# Fitting a minibinder to a helical face of a DUF2383 domain-containing protein

How do you grip a surface with so few side chains to hold? The site on this target, a DUF2383 domain-containing protein, presented an alanine-rich helical stretch bordered by leucines and charged residues, many of them basic. A 93-residue minibinder met it with helices and aspartate-rich loops. All structures and outcomes here were computed, with no measured affinities behind them.

Target sequence: MSYPEYQADLQRIHESEVYGRAVFDTAARLTRHRGRKAKWLALKALEEQTLQRYLDYMAQTGQSVIEPTGWALKGRAEGAALAAMPWRLAMTLVRNATGPFQEKFLRLKEHAKEEERAFFAYVYAHEKALEAFAEKELARDPDSLKAVESLLAG

Starting binder: DDDDDDDDFNFDDFFNAHGINPDFDFSEYPDDDDDEDDQVSLDEFKQVFESVISELESEGGDPSQVEQFREFYEFALKIFRKFHALLDDDDDD

In silico complex, binder last:
């Protein structure tokens, strides 16, 4: 047993990836601005990669996968709302939404056994990449996708 | 299993996580590009929410969760209309 919140924190990874994929997929579908649509699609691609790594990790460790009921529906609704907002408001909300996930995933990373460390470090880096993307969009930095693209390459 | 009970699907947490209320003033967040051709279609926007409601109802969702989602939908429509009103001032010619 790692620590009392371990199972809830682990399940939150699954929840966040199913949710985030739905958010970014829906936002991309509704967004007509080609540059912004491409950004939503890059974020969606990262969610899909991390979801696959989560599923691989659970299989490798023999842990049961529990479906995160309702999170995809929540993500579709919130993705639509984000697409309908001014871009800078949407980026503020994306940045702010990472905070609660970062807290839980940092806890997983800090308590990781040696064989778990690479995966939980990656999961935490995923959330930091989303935060960095949103912060750079707010700063009008043209390299906003750099952290996301680095994780997708590696 | 505590995961499903402790992390119940809850739209109130969505509002809190985003820090938005119905009186939010979008004029403090001007769109950088101001391109009217990039506006989200109202019909496509509504179809997303209506599909979510349909799925919640068909899966026997908890009535309080369905009601919370309808409140979120009304809130999202207010956001959409406020933003469109800022962009649509030229269409009233």
């Amino acid at each position: 047993m790692s620590y009392p919140e371990y199972q809830a924190d682990l399940q939150r990874i699954h929840e966040s990836e199913v949710y985030g994929r739905a958010v970014f997929d829906t936002a991309a579908r509704l967004t007509r601005h080609r540059g912004r649509k491409a950004k939503w699609l890059a974020l969606k691609a990262l969610e899909e990669q991390t979801l696959q790594r989560y599923l691989d990790y659970m299989a490798q460790t023999g842990q049961s996968v529990i479906e995160p009921t309702g999170w995809a529906l929540k993500g579709r609704a919130e993705g639509a709302a984000l697409a309908a907002m001014p871009w800078r408001l949407a980026m503020t909300l994306v940045r702010n939404a990472t905070g609660p996930f970062q807290e839980k995933f940092l806890r997983l990373k800090e308590h990781a056994k040696e064989e778990e460390r690479a995966f939980f470090a990656y999961v935490y880096a995923h959330e930091k990449a989303l935060e960095a993307f949103a912060e750079k969009e707010l700063a009008r930095d043209p390299d906003s996708l750099k952290a996301v693209e680095s994780l997708l390459a590696g | 299993d505590d995961d499903d009970d402790d992390d119940d699907f809850n739209f109130d947490d969505f509002f809190n996580a985003h820090g938005i209320n119905p009186d939010f003033d979008f004029s403090e967040y001007p769109d950088d590009d101001d391109d009217e051709d990039d506006q989200v279609s109202l019909d496509e926007f509504k179809q997303v929410f209506e599909s979510v409601i349909s799925e919640l109802e068909s899966e026997g969702g908890d009535p309080s969760q369905v009601e919370q989602f309808r409140e979120f939908y009304e809130f999202a429509l207010k956001i959409f209309r406020k933003f469109h009103a800022l962009l649509d001032d030229d269409d009233d010619d």

## The N-terminal tail and helix 1

The first design made the change D3->R in the binder's tail, where the aspartate had no lasting contact with the target. The predicted binding verdict was neutral. Arginine found no steady partner either, which probably explained why reversing the charge mattered so little. The starting binder was retained.

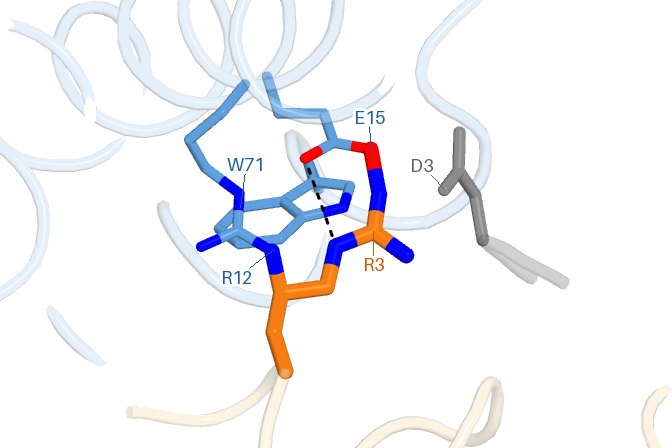
D3->R, with the old binder overlaid on the new pose, the old side chain gray, the new one orange, and target R12, E15 and W71 blue. Dashes in these pictures mark polar contacts in a single prediction; only those that persist from model to model count as bonds in the text.

D1->N altered another tail aspartate that lacked a regular partner. Its computed effect on binding, judged against the starting binder, was neutral. Asparagine was just as unengaged, and the change was not kept.

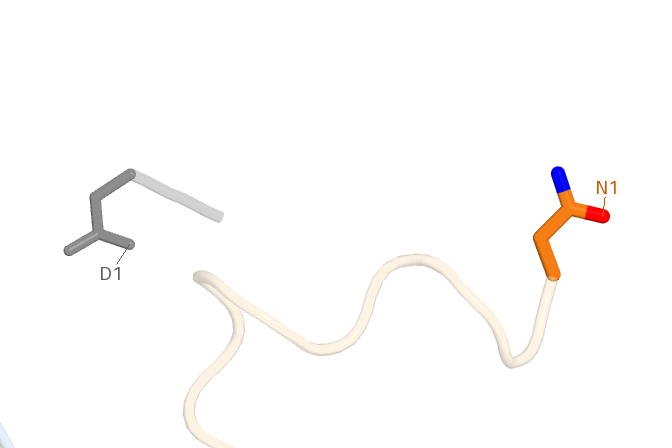
D1->N, with the old binder overlaid on the new pose and no target residue near enough to show.

In helix 1, the binder was altered by F14->L, replacing a ring that lay against target E78. Its modelled grip tightened, and this became the best design so far. Leucine reached target L93 and A97, plausibly better company for a hydrophobic side chain than a glutamate. Binder H18 also gained a hydrogen bond to target N96, although that bond had appeared with D3->R without benefit.

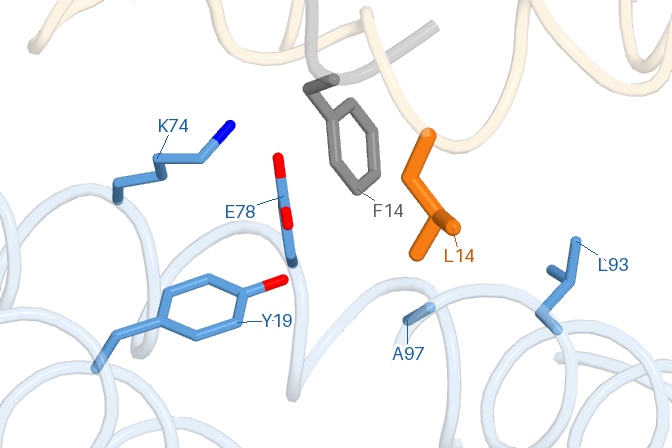
F14->L among target Y19, K74, E78, L93 and A97.

L14->Y then replaced that leucine beside target L93 and A97. Predicted affinity stood about level with the best design so far. Tyrosine kept both contacts and hydrogen-bonded to the L93 backbone, while binder N10 lost a backbone hydrogen bond to target K74. A ring was evidently tolerated, so smaller size alone seemed unlikely to explain leucine's advantage over phenylalanine. L14 was carried forward.

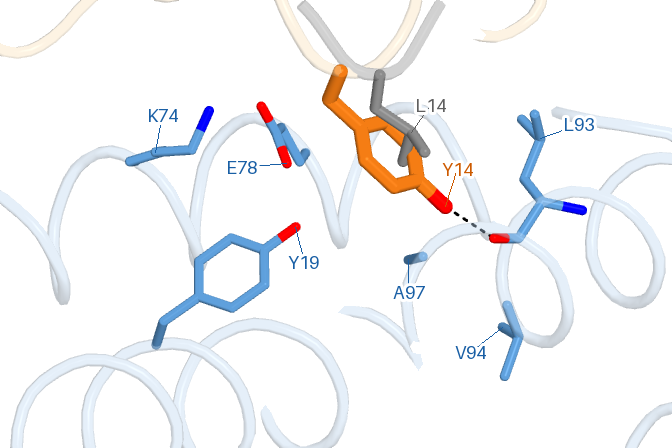
L14->Y among target Y19, K74, E78, L93, V94 and A97.

## The alanine-rich centre and its flanking loops

F72->M changed a helix 3 residue whose ring covered target A77, E78 and A81. The predicted verdict was unfavorable. Methionine only grazed A77 and E78, suggesting that a flexible chain covered this shallow surface less well than a broad ring. F72 stayed.

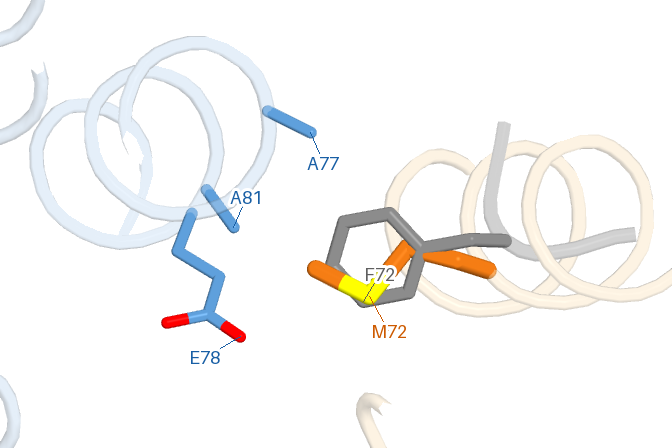
F72->M opposite target A77, E78 and A81.

D38->T, in the loop before helix 2, replaced an aspartate resting against target H33. The effect on modelled binding was neutral, and the change was left behind. Threonine gave up H33 for a faint contact with target R36, so the original contact probably contributed little.

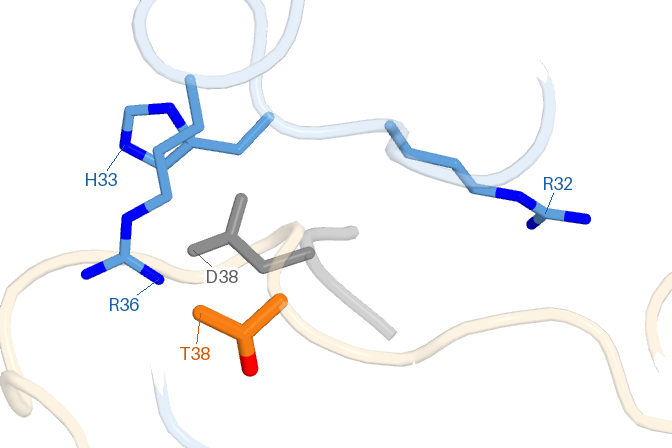
D38->T near target R32, H33 and R36.

F72->L returned to the ring over target A77, E78 and A81. The binder's predicted grip loosened, and phenylalanine was again retained. Leucine made only marginal contact with A77, and binder I79 lost touch with target M85. Being hydrophobic was apparently insufficient without the ring's reach.

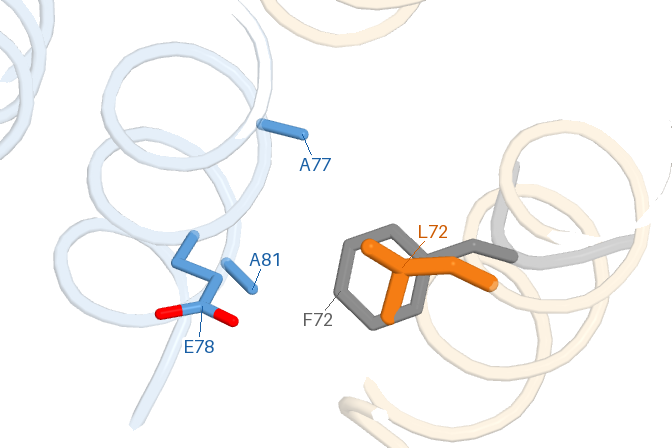
F72->L opposite target A77, E78 and A81.

In helix 2, F45->A replaced a ring seated on target A80 and A84. Computed affinity fell far below that of the best design so far. Alanine made no steady contact, and although binder V40 and F49 picked up target A84 and A81 respectively, they did not compensate. Where the target offered only methyl groups, the binder probably had to supply the bulk.

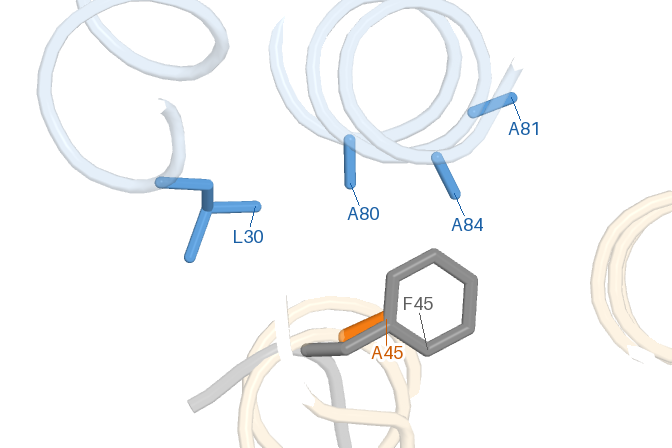
F45->A facing target L30, A80, A81 and A84.

D8->T changed an N-terminal loop residue that just brushed target W71. The binding verdict was neutral in the prediction. Threonine held no steady contact, so little appeared to have been gained or lost. The best design so far still carried only F14->L.

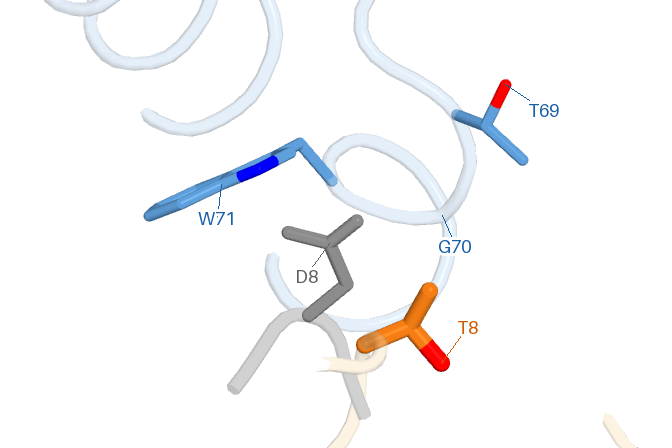
D8->T near target T69, G70 and W71.

## Helices 2 and 3 and the basic rim

S51->W replaced a helix 2 serine lightly touching target R76. Its effect on predicted binding was a large reduction. Tryptophan lay against R76, but that arginine lost both its salt bridge to binder E55 and its contact with binder V52. The indole may have displaced interactions worth more than its own.

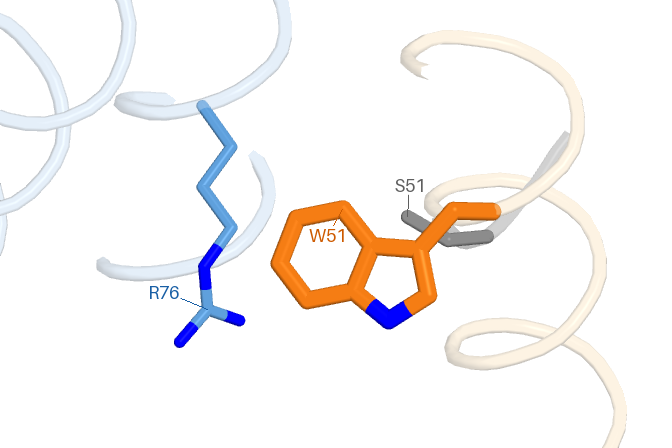
S51->W beside target R76.

The binder's long loop was altered by D32->V, removing an aspartate that formed a salt bridge with target R36. The modelled grip stayed much as it was. Valine met target P86 instead, so either the nonpolar contact offset the lost ion pair or neither mattered much.

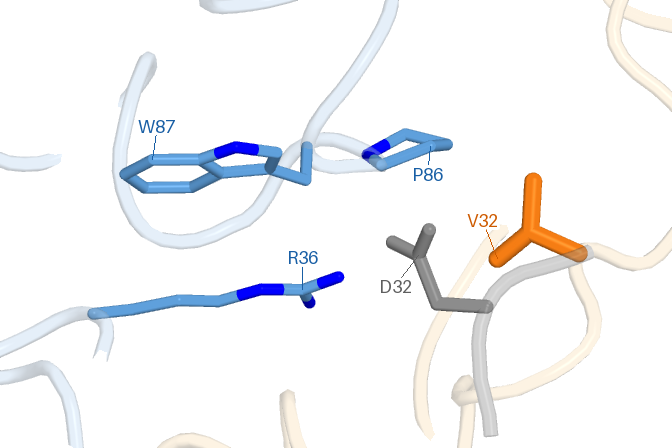
D32->V near target R36, P86 and W87.

V52->W enlarged a helix 2 residue nestled against target L73 and R76. Expected affinity stood far below that of the best design so far. Tryptophan kept R76, left L73 and reached target T26 and A80, while binder V48 lost its contacts with T26 and R76. The ring probably intruded on space its neighbour already filled well.

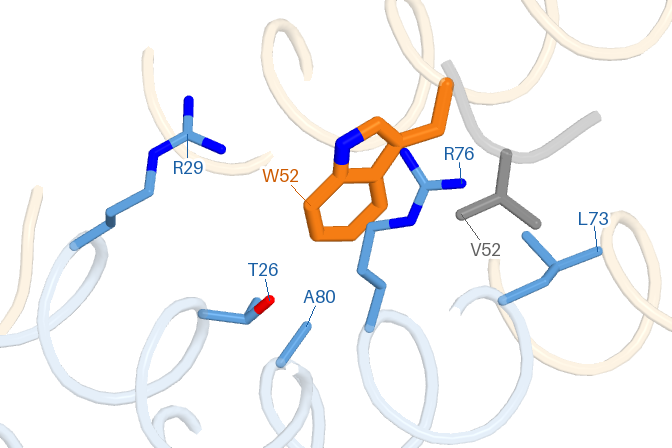
V52->W among target T26, R29, L73, R76 and A80.

F72->I put a beta-branched side chain in place of the helix 3 ring spanning target A77, E78 and A81. The computed verdict was strongly unfavorable. Of those three, isoleucine held only A77. Like methionine and leucine, it seemed unable to match the ring's coverage, and its lower helix propensity may have added to the cost.

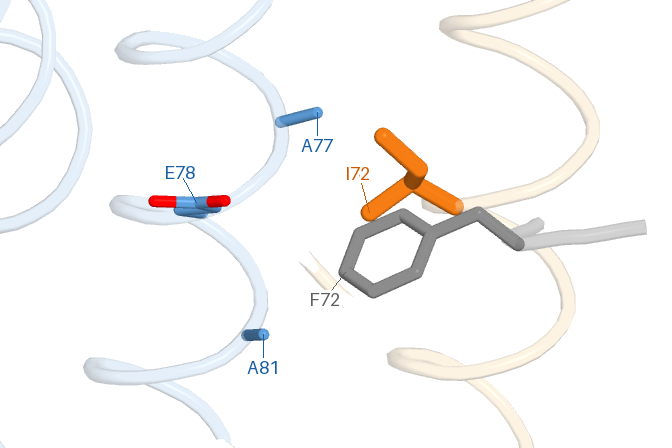
F72->I opposite target A77, E78 and A81.

E44->Y replaced a helix 2 glutamate that skimmed target R29, L30 and R32. The predicted effect was a reduction in binding. Tyrosine settled against R29 and L30, while binder V48 lost L30. Competition with V48, or the removal of a negative charge near two arginines, could have been responsible. None of the changes in this section was kept.

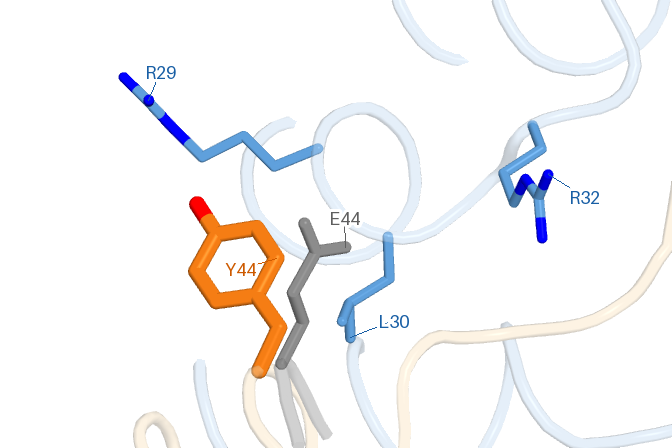
E44->Y beside target R29, L30 and R32.

## The loop beside target W71

The binder was altered by D8->Y, at the aspartate that had only glancing contact with target W71. Its predicted grip was essentially unchanged, and the change was not adopted. Tyrosine lay along target T69, G70 and W71, while contacts elsewhere came and went. The contacts did not explain why this wider footprint brought no gain.

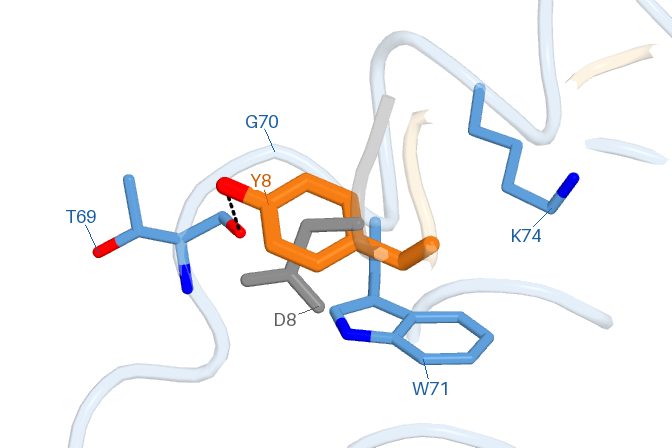
D8->Y near target T69, G70, W71 and K74.

D8->P replaced the same aspartate at the edge of target W71. Predicted affinity stood above that of the best design so far, and the change was kept. Proline fitted against target G70, W71 and K74. Since threonine and tyrosine had also removed the charge, the likelier reasons were proline's restricted backbone, which could have steadied the loop, and its contact with K74.

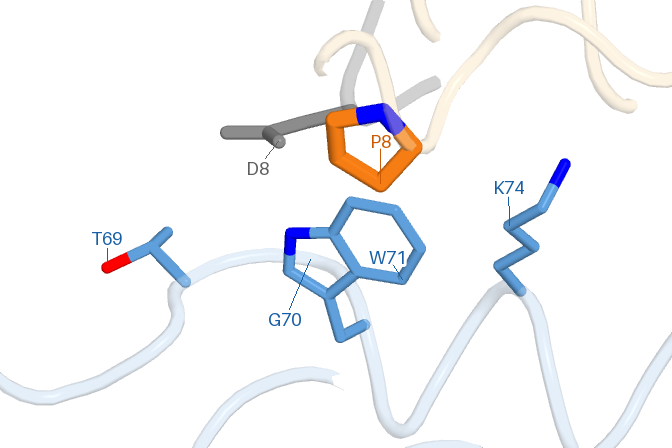
D8->P near target T69, G70, W71 and K74.

## The interface as a whole

The best design overall was D8->P/F14->L, predicted to bind better than the starting binder, with a confidently modelled interface. In that model, binder L14 lay against target E78 rather than L93 and A97, so the explanation for leucine's benefit remained tentative.

Final binder: DDDDDDDPFNFDDLFNAHGINPDFDFSEYPDDDDDEDDQVSLDEFKQVFESVISELESEGGDPSQVEQFREFYEFALKIFRKFHALLDDDDDD

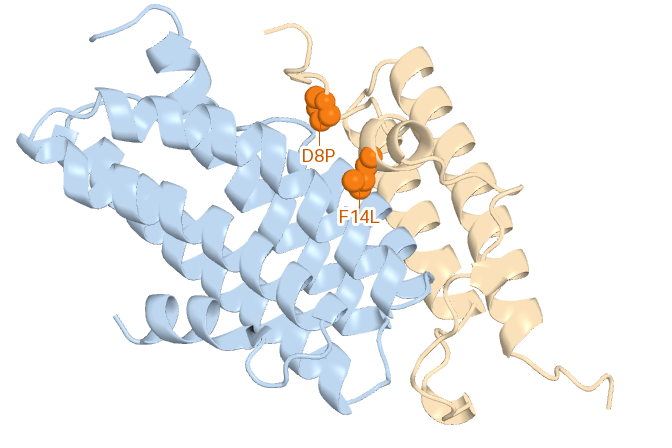
The final complex, with the target pale blue, the binder pale orange, and the side chains from D8->P/F14->L as orange spheres.

The predictions favored broad aromatic side chains over the target's alanines, with binder F45 on A80 and A84, and binder F72 across A77, E78 and A81. Around target R76, they favored compact binder residues at S51 and V52, leaving room for V48 and the E55 salt bridge, and glutamate over tyrosine at binder position 44. Nearer the binder's N-terminus, they preferred proline at position 8 and leucine at 14, where tyrosine did about as well.

Single changes to the binder's aspartates at 1, 3, 32 and 38 made little predicted difference. The changes to avoid, according to the models, were trading the central rings for smaller or aliphatic side chains and crowding helix 2 with new aromatics, even when those made contacts of their own.